# Substitutions in a nanobody directed at an actinomycete acyl carrier protein

Target, acyl carrier protein from Actinomycetes: MSTIRELQEHITETYLPDVDPSELDRELDLLDSGVVDSLGVLRLIAWIDKRYGLALGNADVTLDDFRTISAISDLIDRERRPVARPM

Starting nanobody (the binder, numbered sequentially along its chain): QVQLVESGGGLAQAGGSLRLSCAASGRFLGSYVMAWFRQPPGKEREFVAAGEWDGSSEYYADSVKGRFTISRDNAKNTVYLQMNSLKPEDTAVYYCAAFVFDPSRGGRITFYWGQGTQVTVSS

This is the structural model for those sequences.
């Protein structure tokens, strides 16, 4: 299961129970739409840390990292792969 | 600058109660969340409870749901953790934390941590 799909499932289950996960737009602005508020960001951080073995409380993160499912996926990839090979 | 100071830790018997306090010096602007974390002996720090500053919502780890309650006193700039039905597994250093969404720093999320207070629950 991809990170995007896992996020779609978690966010619909937690924040948008009436929405089919496959229909949740990965570019929906979760913050401005009100789907995720500040407590929601903390809950996401806790879920992400547990699900992916991360420690985002020690990372350099911004609100924009949590704005869309695509941004969250990029954040997870950034924090899981500290020795990535750039080109 | 914001400082967080925890108090109220100590020794309790299983089934007992303790109330932790976290006093904040200074004032947070914008949105923020107050939270409690704990670090059991030899384990990583884990989430316990969190709540919005205005009391509009709260969230608890499954392991403490129904036993612990987060609350606040805005006049004293203090957040509390009421811990009931304590178990030996609750033994840990408890940390108060603030998650601050700081617009003056380009929207960075800043974490403020207290120094911790020891809670020991004996059987």
């Amino acid at each position: 299961m991809s990170t995007i799909r896992e996020l779609q499932e978690h966010i619909t289950e937690t924040y948008l129970p009436d929405v089919d996960p496959s229909e949740l737009d990965r570019e929906l602005d979760l913050l401005d739409s009100g789907v995720v508020d500040s407590l929601g960001v903390l809950r996401l951080i806790a879920w992400i840390d547990k699900r992916y073995g991360l420690a985002l409380g020690n990372a350099d993160v911004t609100l924009d990292d949590f704005r869309t499912i695509s941004a969250i996926s990029d954040l997870i990839d950034r924090e899981r792969r500290p020795v990535a090979r750039p080109m | 600058q914001v400082q967080l100071v925890e108090s109220g830790g100590g020794l309790a018997q299983a089934g007992g109660s303790l109330r932790l306090s976290c006093a904040a010096s200074g004032r947070f602007l914008g949105s923020y969340v107050m939270a409690w974390f704990r670090q059991p002996p030899g384990k990583e720090r884990e989430f316990v409870a969190a709540g919005e500053w205005d009391g509009s919502s709260e969230y608890y780890a499954d392991s403490v749901k129904g036993r612990f309650t987060i609350s606040r006193d805005n006049a004293k700039n203090t957040v509390y953790l009421q811990m009931n039905s304590l178990k030996p597994e609750d033994t840990a250093v408890y940390y108060c934390a603030a998650f601050v969404f700081d617009p003056s720093r380009g929207g960075r999320i800043t974490f403020y941590w207290g120094q911790g207070t020891q809670v020991t629950v004996s059987s």

All structures and effects on binding described here were predicted by computation, and none was measured in a laboratory.

(1) Pro103Arg, in CDR3 of the binder, raised predicted binding over the starting design. The proline had made no steady contact with the target, and the arginine only grazed target Ser38 and Leu63. So marginal a contact explained little, and the gain may instead have come from releasing proline's constraint on the loop backbone. This candidate became the parent, the best design so far and the basis for further substitutions.

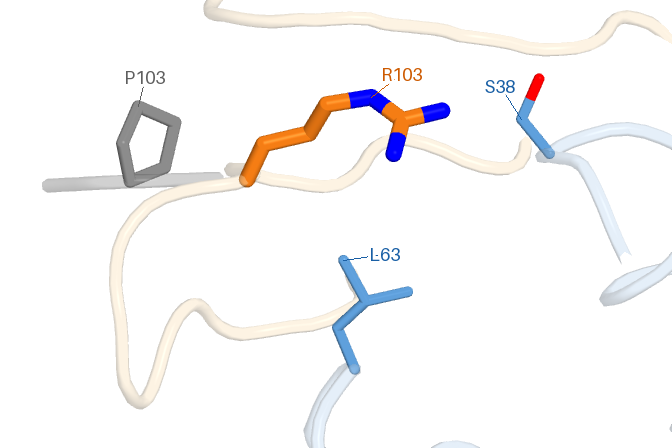
Pro103Arg near target Ser38 and Leu63, with the old binder laid onto the new pose, the old side chain in gray, the new one in orange and target residues in blue. Here and below, any dashes link polar atoms that lie close in one sampled model; only those that persist from model to model count as bonds in the text.

(2) The Ser57Tyr candidate, altered in CDR2, was expected to bind the target more weakly than the parent. The serine had lightly touched target Leu39, whereas the tyrosine variant could not be placed on the target with confidence. A large aromatic ring may have been hard to accommodate there. The serine was retained.

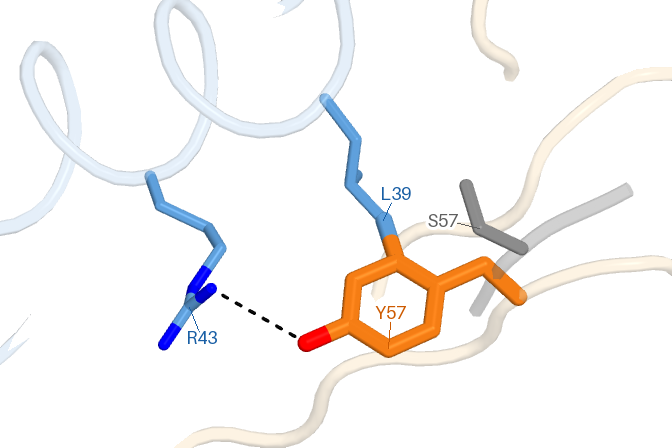
Ser57Tyr, shown with target Leu39 and Arg43.

(3) With Phe101Leu in CDR3, predicted binding held steady. Leucine packed against target Ser38 and Leu63 as phenylalanine had, suggesting that this contact did not require an aromatic ring. Elsewhere, binder Phe111 gained contact with target Leu42, and binder Glu52 lost its hydrogen bond to the backbone of target Leu39. The parent was unchanged.

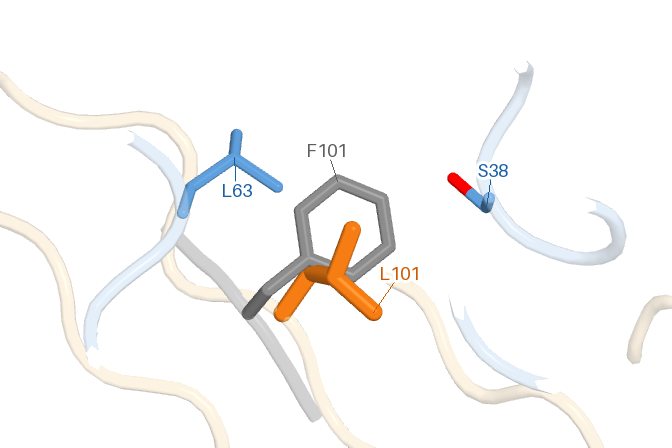
Phe101Leu, shown with target Ser38 and Leu63.

(4) Phe99Asn, in CDR3, lowered predicted binding relative to the parent. The phenylalanine had rested on target Val41, Leu42 and Ile45, a hydrophobic patch on a helix. No reliable pose emerged for the variant, but a short polar amide would probably have covered those side chains poorly and found few hydrogen-bonding partners among them. The substitution was not kept.

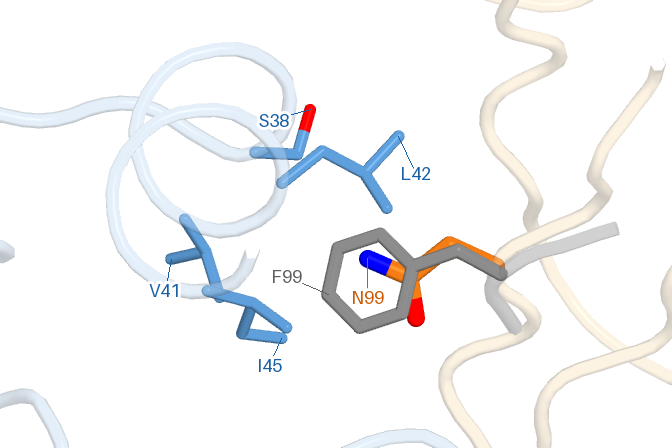
Phe99Asn, shown with target Ser38, Val41, Leu42 and Ile45.

(5) The Ala50Val candidate, altered in CDR2, was predicted to bind less tightly than the parent. The alanine had just reached target Leu39 and Leu42, and with valine the binding arrangement became uncertain. Although valine suited the leucines chemically, its branched side chain may have needed more room than was available. Alanine stayed in place.

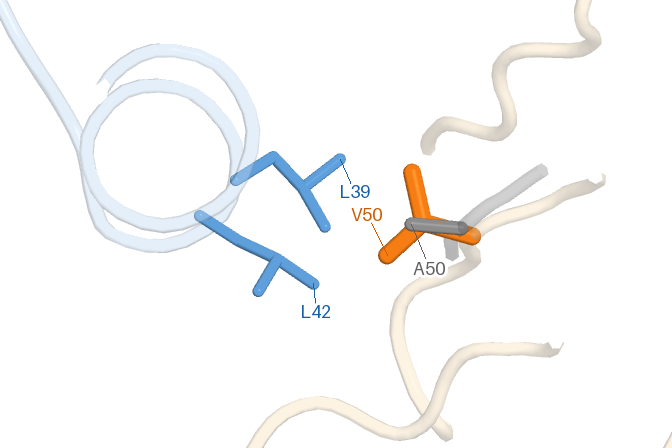
Ala50Val, shown with target Leu39 and Leu42.

(6) With Phe111Leu in CDR3, predicted binding deteriorated. The phenylalanine had lain against target Ile45, Leu56 and Gly57, while the leucine variant gave no dependable pose. Glycine leaves its backbone exposed, and a flat ring may have covered that surface better than a smaller, branched side chain could. The parent kept Phe111.

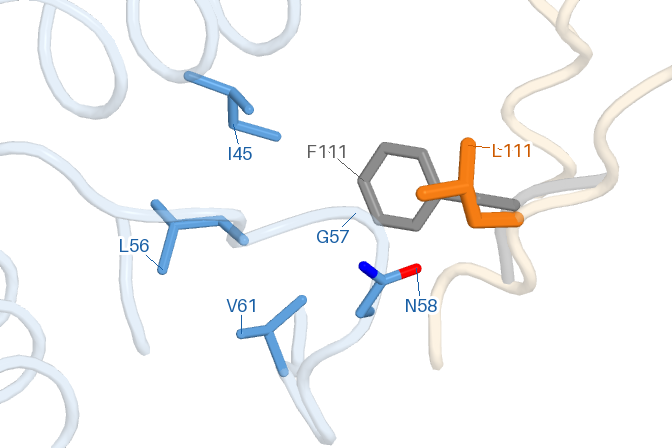
Phe111Leu laid onto the earlier design's pose, shown with target Ile45, Leu56, Gly57, Asn58 and Val61.

(7) Ala50Tyr on the binder reduced predicted binding against the parent. It put a large ring in place of the methyl group that had brushed target Leu39 and Leu42, and the complex could not be modelled confidently. Together with the valine result, this suggested limited space at binder position 50. The candidate was set aside.

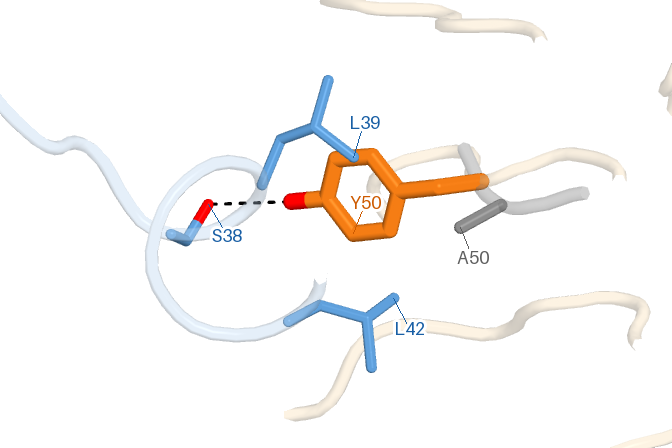
Ala50Tyr, shown with target Ser38, Leu39 and Leu42.

(8) The Glu52Gly candidate, altered in CDR2, was expected to bind more weakly than the parent. The glutamate had sat close to the like charge of target Asp37, but it had also packed on target Leu39 and hydrogen-bonded to that residue's backbone. The glycine variant had no well-defined pose. Losing the side chain, and perhaps loosening the loop, apparently outweighed any relief of charge repulsion. Glu52 was retained.

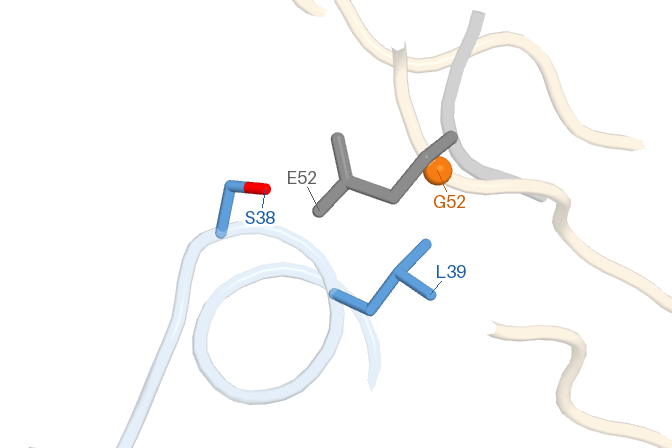
Glu52Gly, shown with target Ser38 and Leu39.

(9) With Arg105Asn in CDR3, predicted binding stayed about level with the parent. Neither residue made a steady contact with the target, consistent with a position where side-chain length and positive charge mattered little. The substitution was not carried forward.

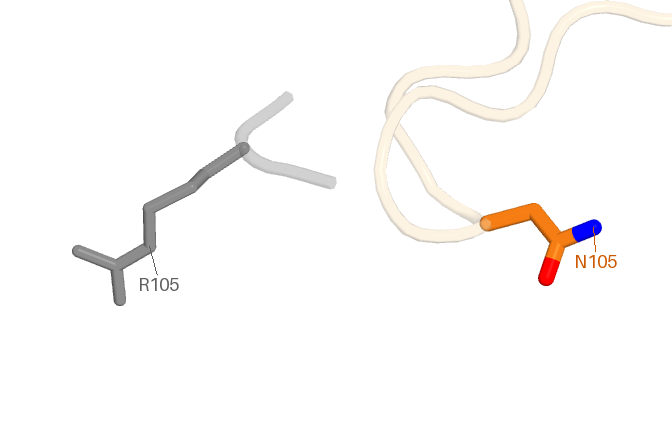
Arg105Asn, with the old binder laid onto the new pose and no target residue close enough to be drawn.

(10) Arg103Phe on the binder left predicted binding essentially flat. The arginine had skimmed target Ser38 and Leu63, and the phenylalanine packed against Leu63. This added hydrophobic contact brought no clear benefit, and the loss of the charge no clear cost. The parent kept Arg103.

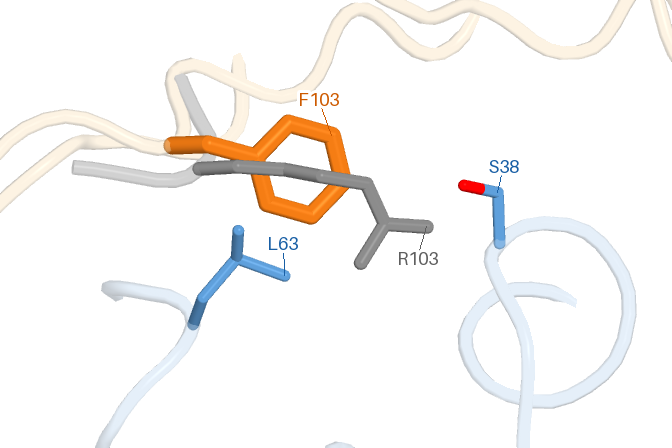
Arg103Phe, shown with target Ser38 and Leu63.

(11) The Tyr59Pro candidate, altered in CDR2, was predicted to hold the target less tightly than the parent did. The tyrosine had packed against target Leu39 and Arg43, and the variant's placement was uncertain. Proline probably lacked the reach for those residues and, having no backbone amide hydrogen, may also have disturbed the local fold. It was not adopted.

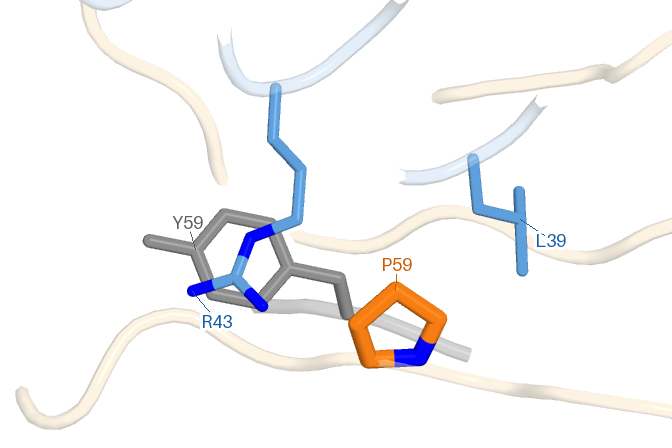
Tyr59Pro, shown with target Leu39 and Arg43.

(12) With Phe99Met in CDR3, predicted binding improved over the parent. Phenylalanine had contacted target Val41, Leu42 and Ile45, whereas methionine packed on Val41 and Leu42 alone. The gain therefore did not come from reaching more of the target. A flexible side chain that remained hydrophobic, unlike the earlier asparagine, may have fitted the helix surface more comfortably than the rigid ring. This candidate, carrying Arg103 and Met99, became the parent.

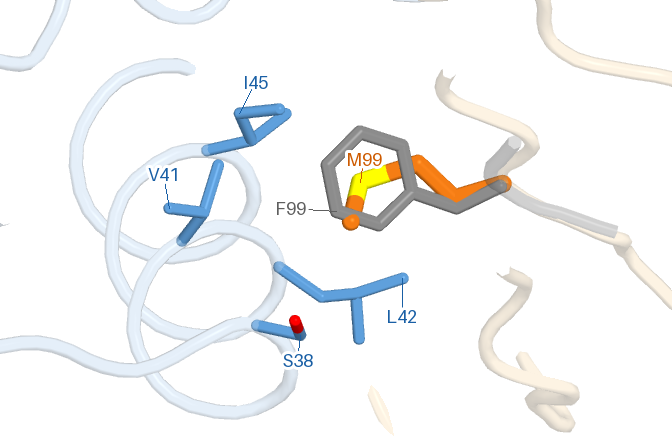
Phe99Met, shown with target Ser38, Val41, Leu42 and Ile45.

(13) Arg103Thr on the binder made little difference to predicted binding relative to the new parent. The arginine's faint contact with target Leu63 disappeared, and threonine made no steady contact of its own. Binder Phe37 also lost its packing on target Ala46, as did binder Tyr59 on target Leu39. Since phenylalanine and threonine each matched arginine, the first candidate's gain plausibly owed more to removing proline than to adding arginine. Arg103 remained.

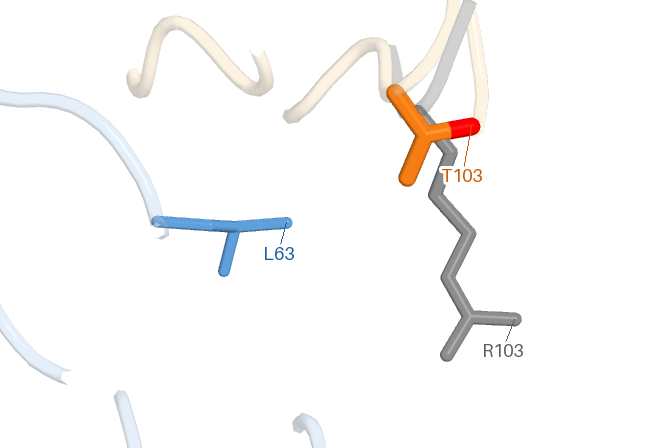
Arg103Thr, shown with target Leu63.

(14) The Phe111Ile candidate was expected to bind the target more weakly than the parent. Isoleucine met target Ile45 and Gly57 just as phenylalanine had. Elsewhere, binder Glu44 gained contact with target Lys50, while Phe47 of the binder framework lost its packing on target Leu42. As with leucine, a branched side chain may have been a poor match for this surface, although the contacts did not settle the cause. Phe111 was kept.

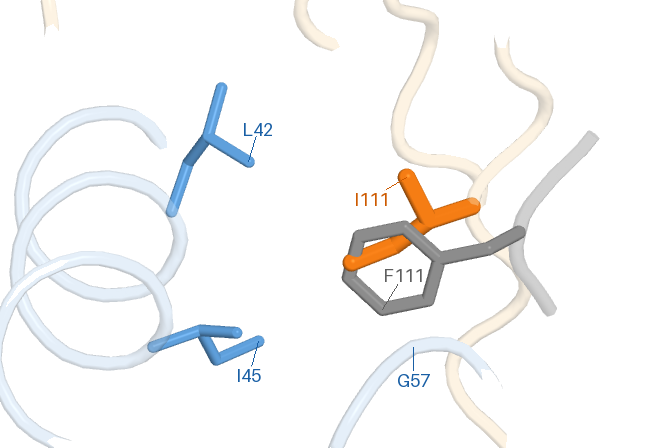
Phe111Ile, shown with target Leu42, Ile45 and Gly57.

(15) With Glu58Tyr in CDR2, predicted binding held about steady. Both residues made only glancing contact with target Leu39, and binder Phe37 lost its contact with target Ala46. Position 58 appeared too peripheral for the exchange of a negative charge for a ring to matter. The parent was unchanged.

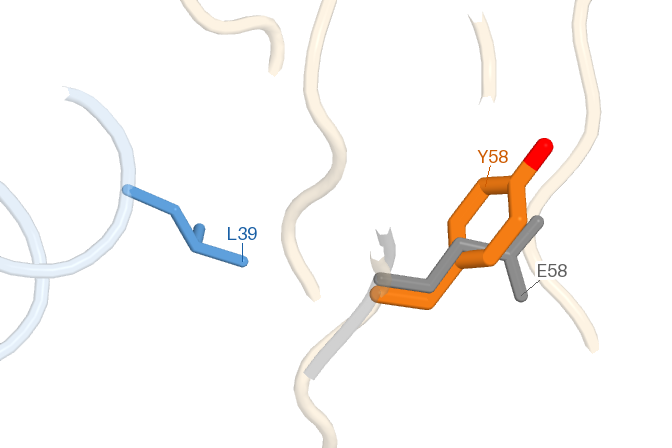
Glu58Tyr, shown with target Leu39.

(16) Tyr59Lys on the binder left predicted binding close to that of the parent. Lysine packed against target Leu39 and Arg43 as tyrosine had, despite bringing a positive charge near the arginine. Its long hydrocarbon stem probably stood in for the ring, which proline would have been too short to do. With no advantage evident, Tyr59 was retained.

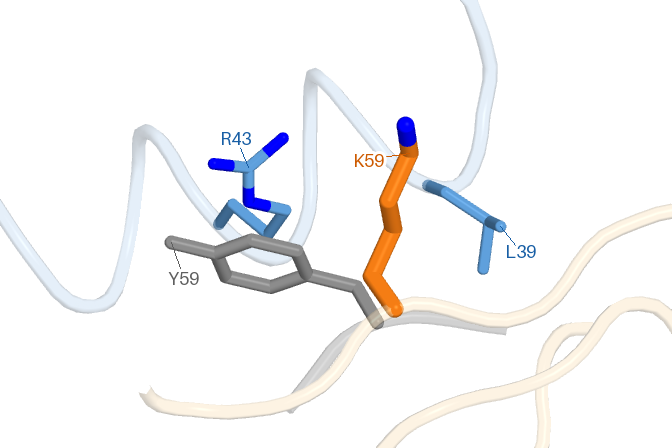
Tyr59Lys, shown with target Leu39 and Arg43.

(17) The Phe101Ile candidate was predicted to bind far more tightly than the parent. Isoleucine packed on target Ser38 and Leu63, the same partners as phenylalanine, so the contacts alone did not account for the large gain. Branching next to the backbone may have improved the fit or steadied CDR3. Leucine had been neutral here, but in a parent that still carried Phe99, so the two results were not strictly comparable. This candidate became the parent, adding Ile101 to Met99 and Arg103.

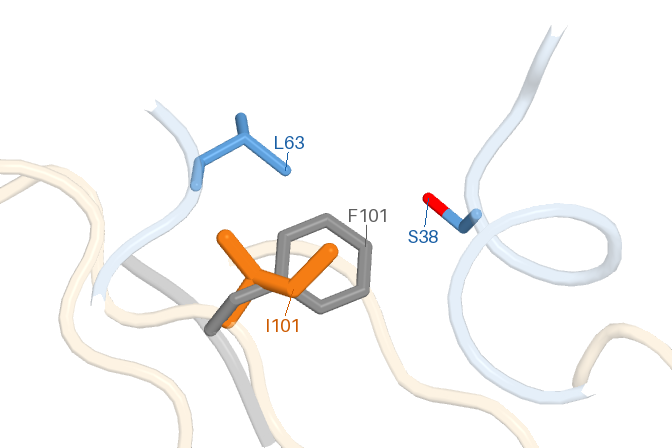
Phe101Ile, shown with target Ser38 and Leu63.

(18) With Phe111Trp, predicted binding fell below that of the parent. Tryptophan kept the contact with target Gly57 but packed on target Leu42 in place of Ile45. Binder Phe47 gained contact with target Ala46, and binder Ala50 with target Leu42, yet these additions did not compensate. Because a larger ring and both aliphatic replacements had fared worse, the site seemed to suit the particular size and shape of phenylalanine, which was retained.

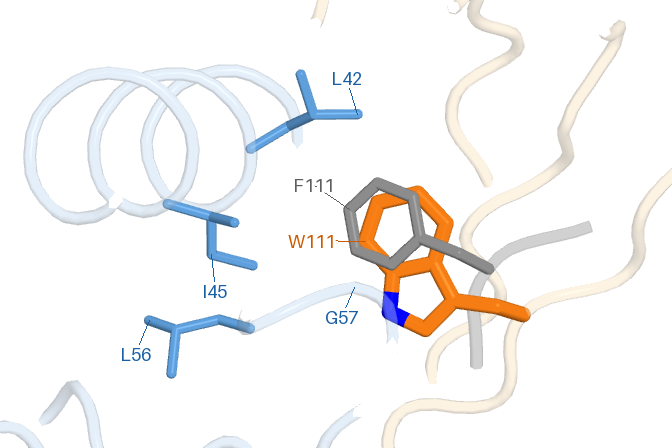
Phe111Trp, shown with target Leu42, Ile45, Leu56 and Gly57.

(19) Met99Arg on the binder sharply lowered predicted binding relative to the parent. Methionine had packed on target Val41 and Leu42. Arginine kept the Leu42 contact and hydrogen-bonded to the side chain and backbone of target Ser38, but it lost Val41, and binder Val33 and Ile101 both lost their packing on Ser38. The new hydrogen bonds probably could not repay the cost of placing a charge on a hydrophobic patch and disturbing the neighboring contacts. Met99 was kept.

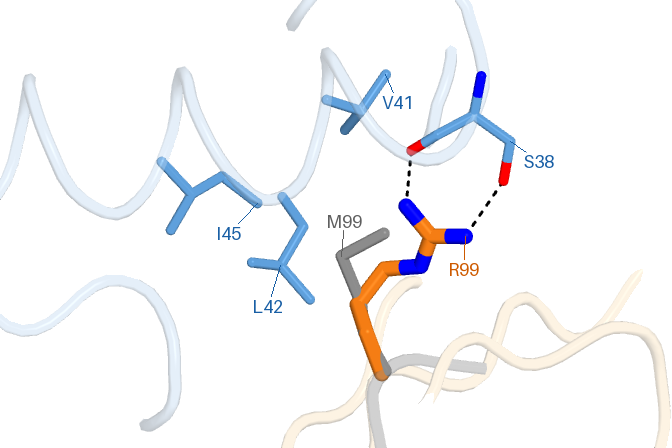
Met99Arg, shown with target Ser38, Val41, Leu42 and Ile45.

The best design overall was candidate 17, which combined Pro103Arg, Phe99Met and Phe101Ile. It was predicted to bind far better than the starting nanobody, and its interface was modelled with moderate confidence.

Final sequence: QVQLVESGGGLAQAGGSLRLSCAASGRFLGSYVMAWFRQPPGKEREFVAAGEWDGSSEYYADSVKGRFTISRDNAKNTVYLQMNSLKPEDTAVYYCAAMVIDRSRGGRITFYWGQGTQVTVSS

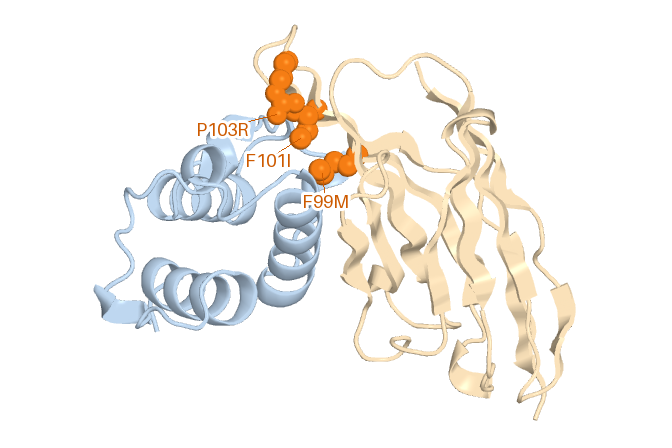
The whole final complex, with the target in pale blue, the binder in pale orange and the side chains that differ from the start as orange spheres.

Overall, the predictions favored well-fitted, mostly nonpolar coverage of the target's helical surface from Ser38 to Ile45, extending to Gly57 and Leu63. Target Leu42 was central, meeting binder Val33, Ala35, Phe47 and Met99. The preferred CDR3 side chains were a flexible hydrophobic methionine at 99 against target Val41 and Leu42, isoleucine at 101 against target Ser38 and Leu63, and phenylalanine at 111 against target Ile45 and Gly57. Binder Gly107 and Ile109 formed backbone hydrogen bonds with target Leu63 and Val61, respectively, and Ile109 also packed on target Val61, Thr62, Leu63 and Phe66, although neither binder position was varied.

In CDR2, the predictions favored a small residue at 50, serine over tyrosine at 57, and a long side chain such as tyrosine or lysine at 59 across target Leu39 and Arg43. Glu52, hydrogen-bonded to the backbone of target Leu39, was preferred to glycine despite its proximity to target Asp37. Binder positions 58 and 105 tolerated the substitutions tried, as did 103 once proline was gone. The predictions argued against polar or charged residues at 99, added bulk at 50 or 57, proline at 59 or 103, and either aliphatic or larger side chains at 111. Extra contacts were not enough in themselves, and shape appeared to matter more than size.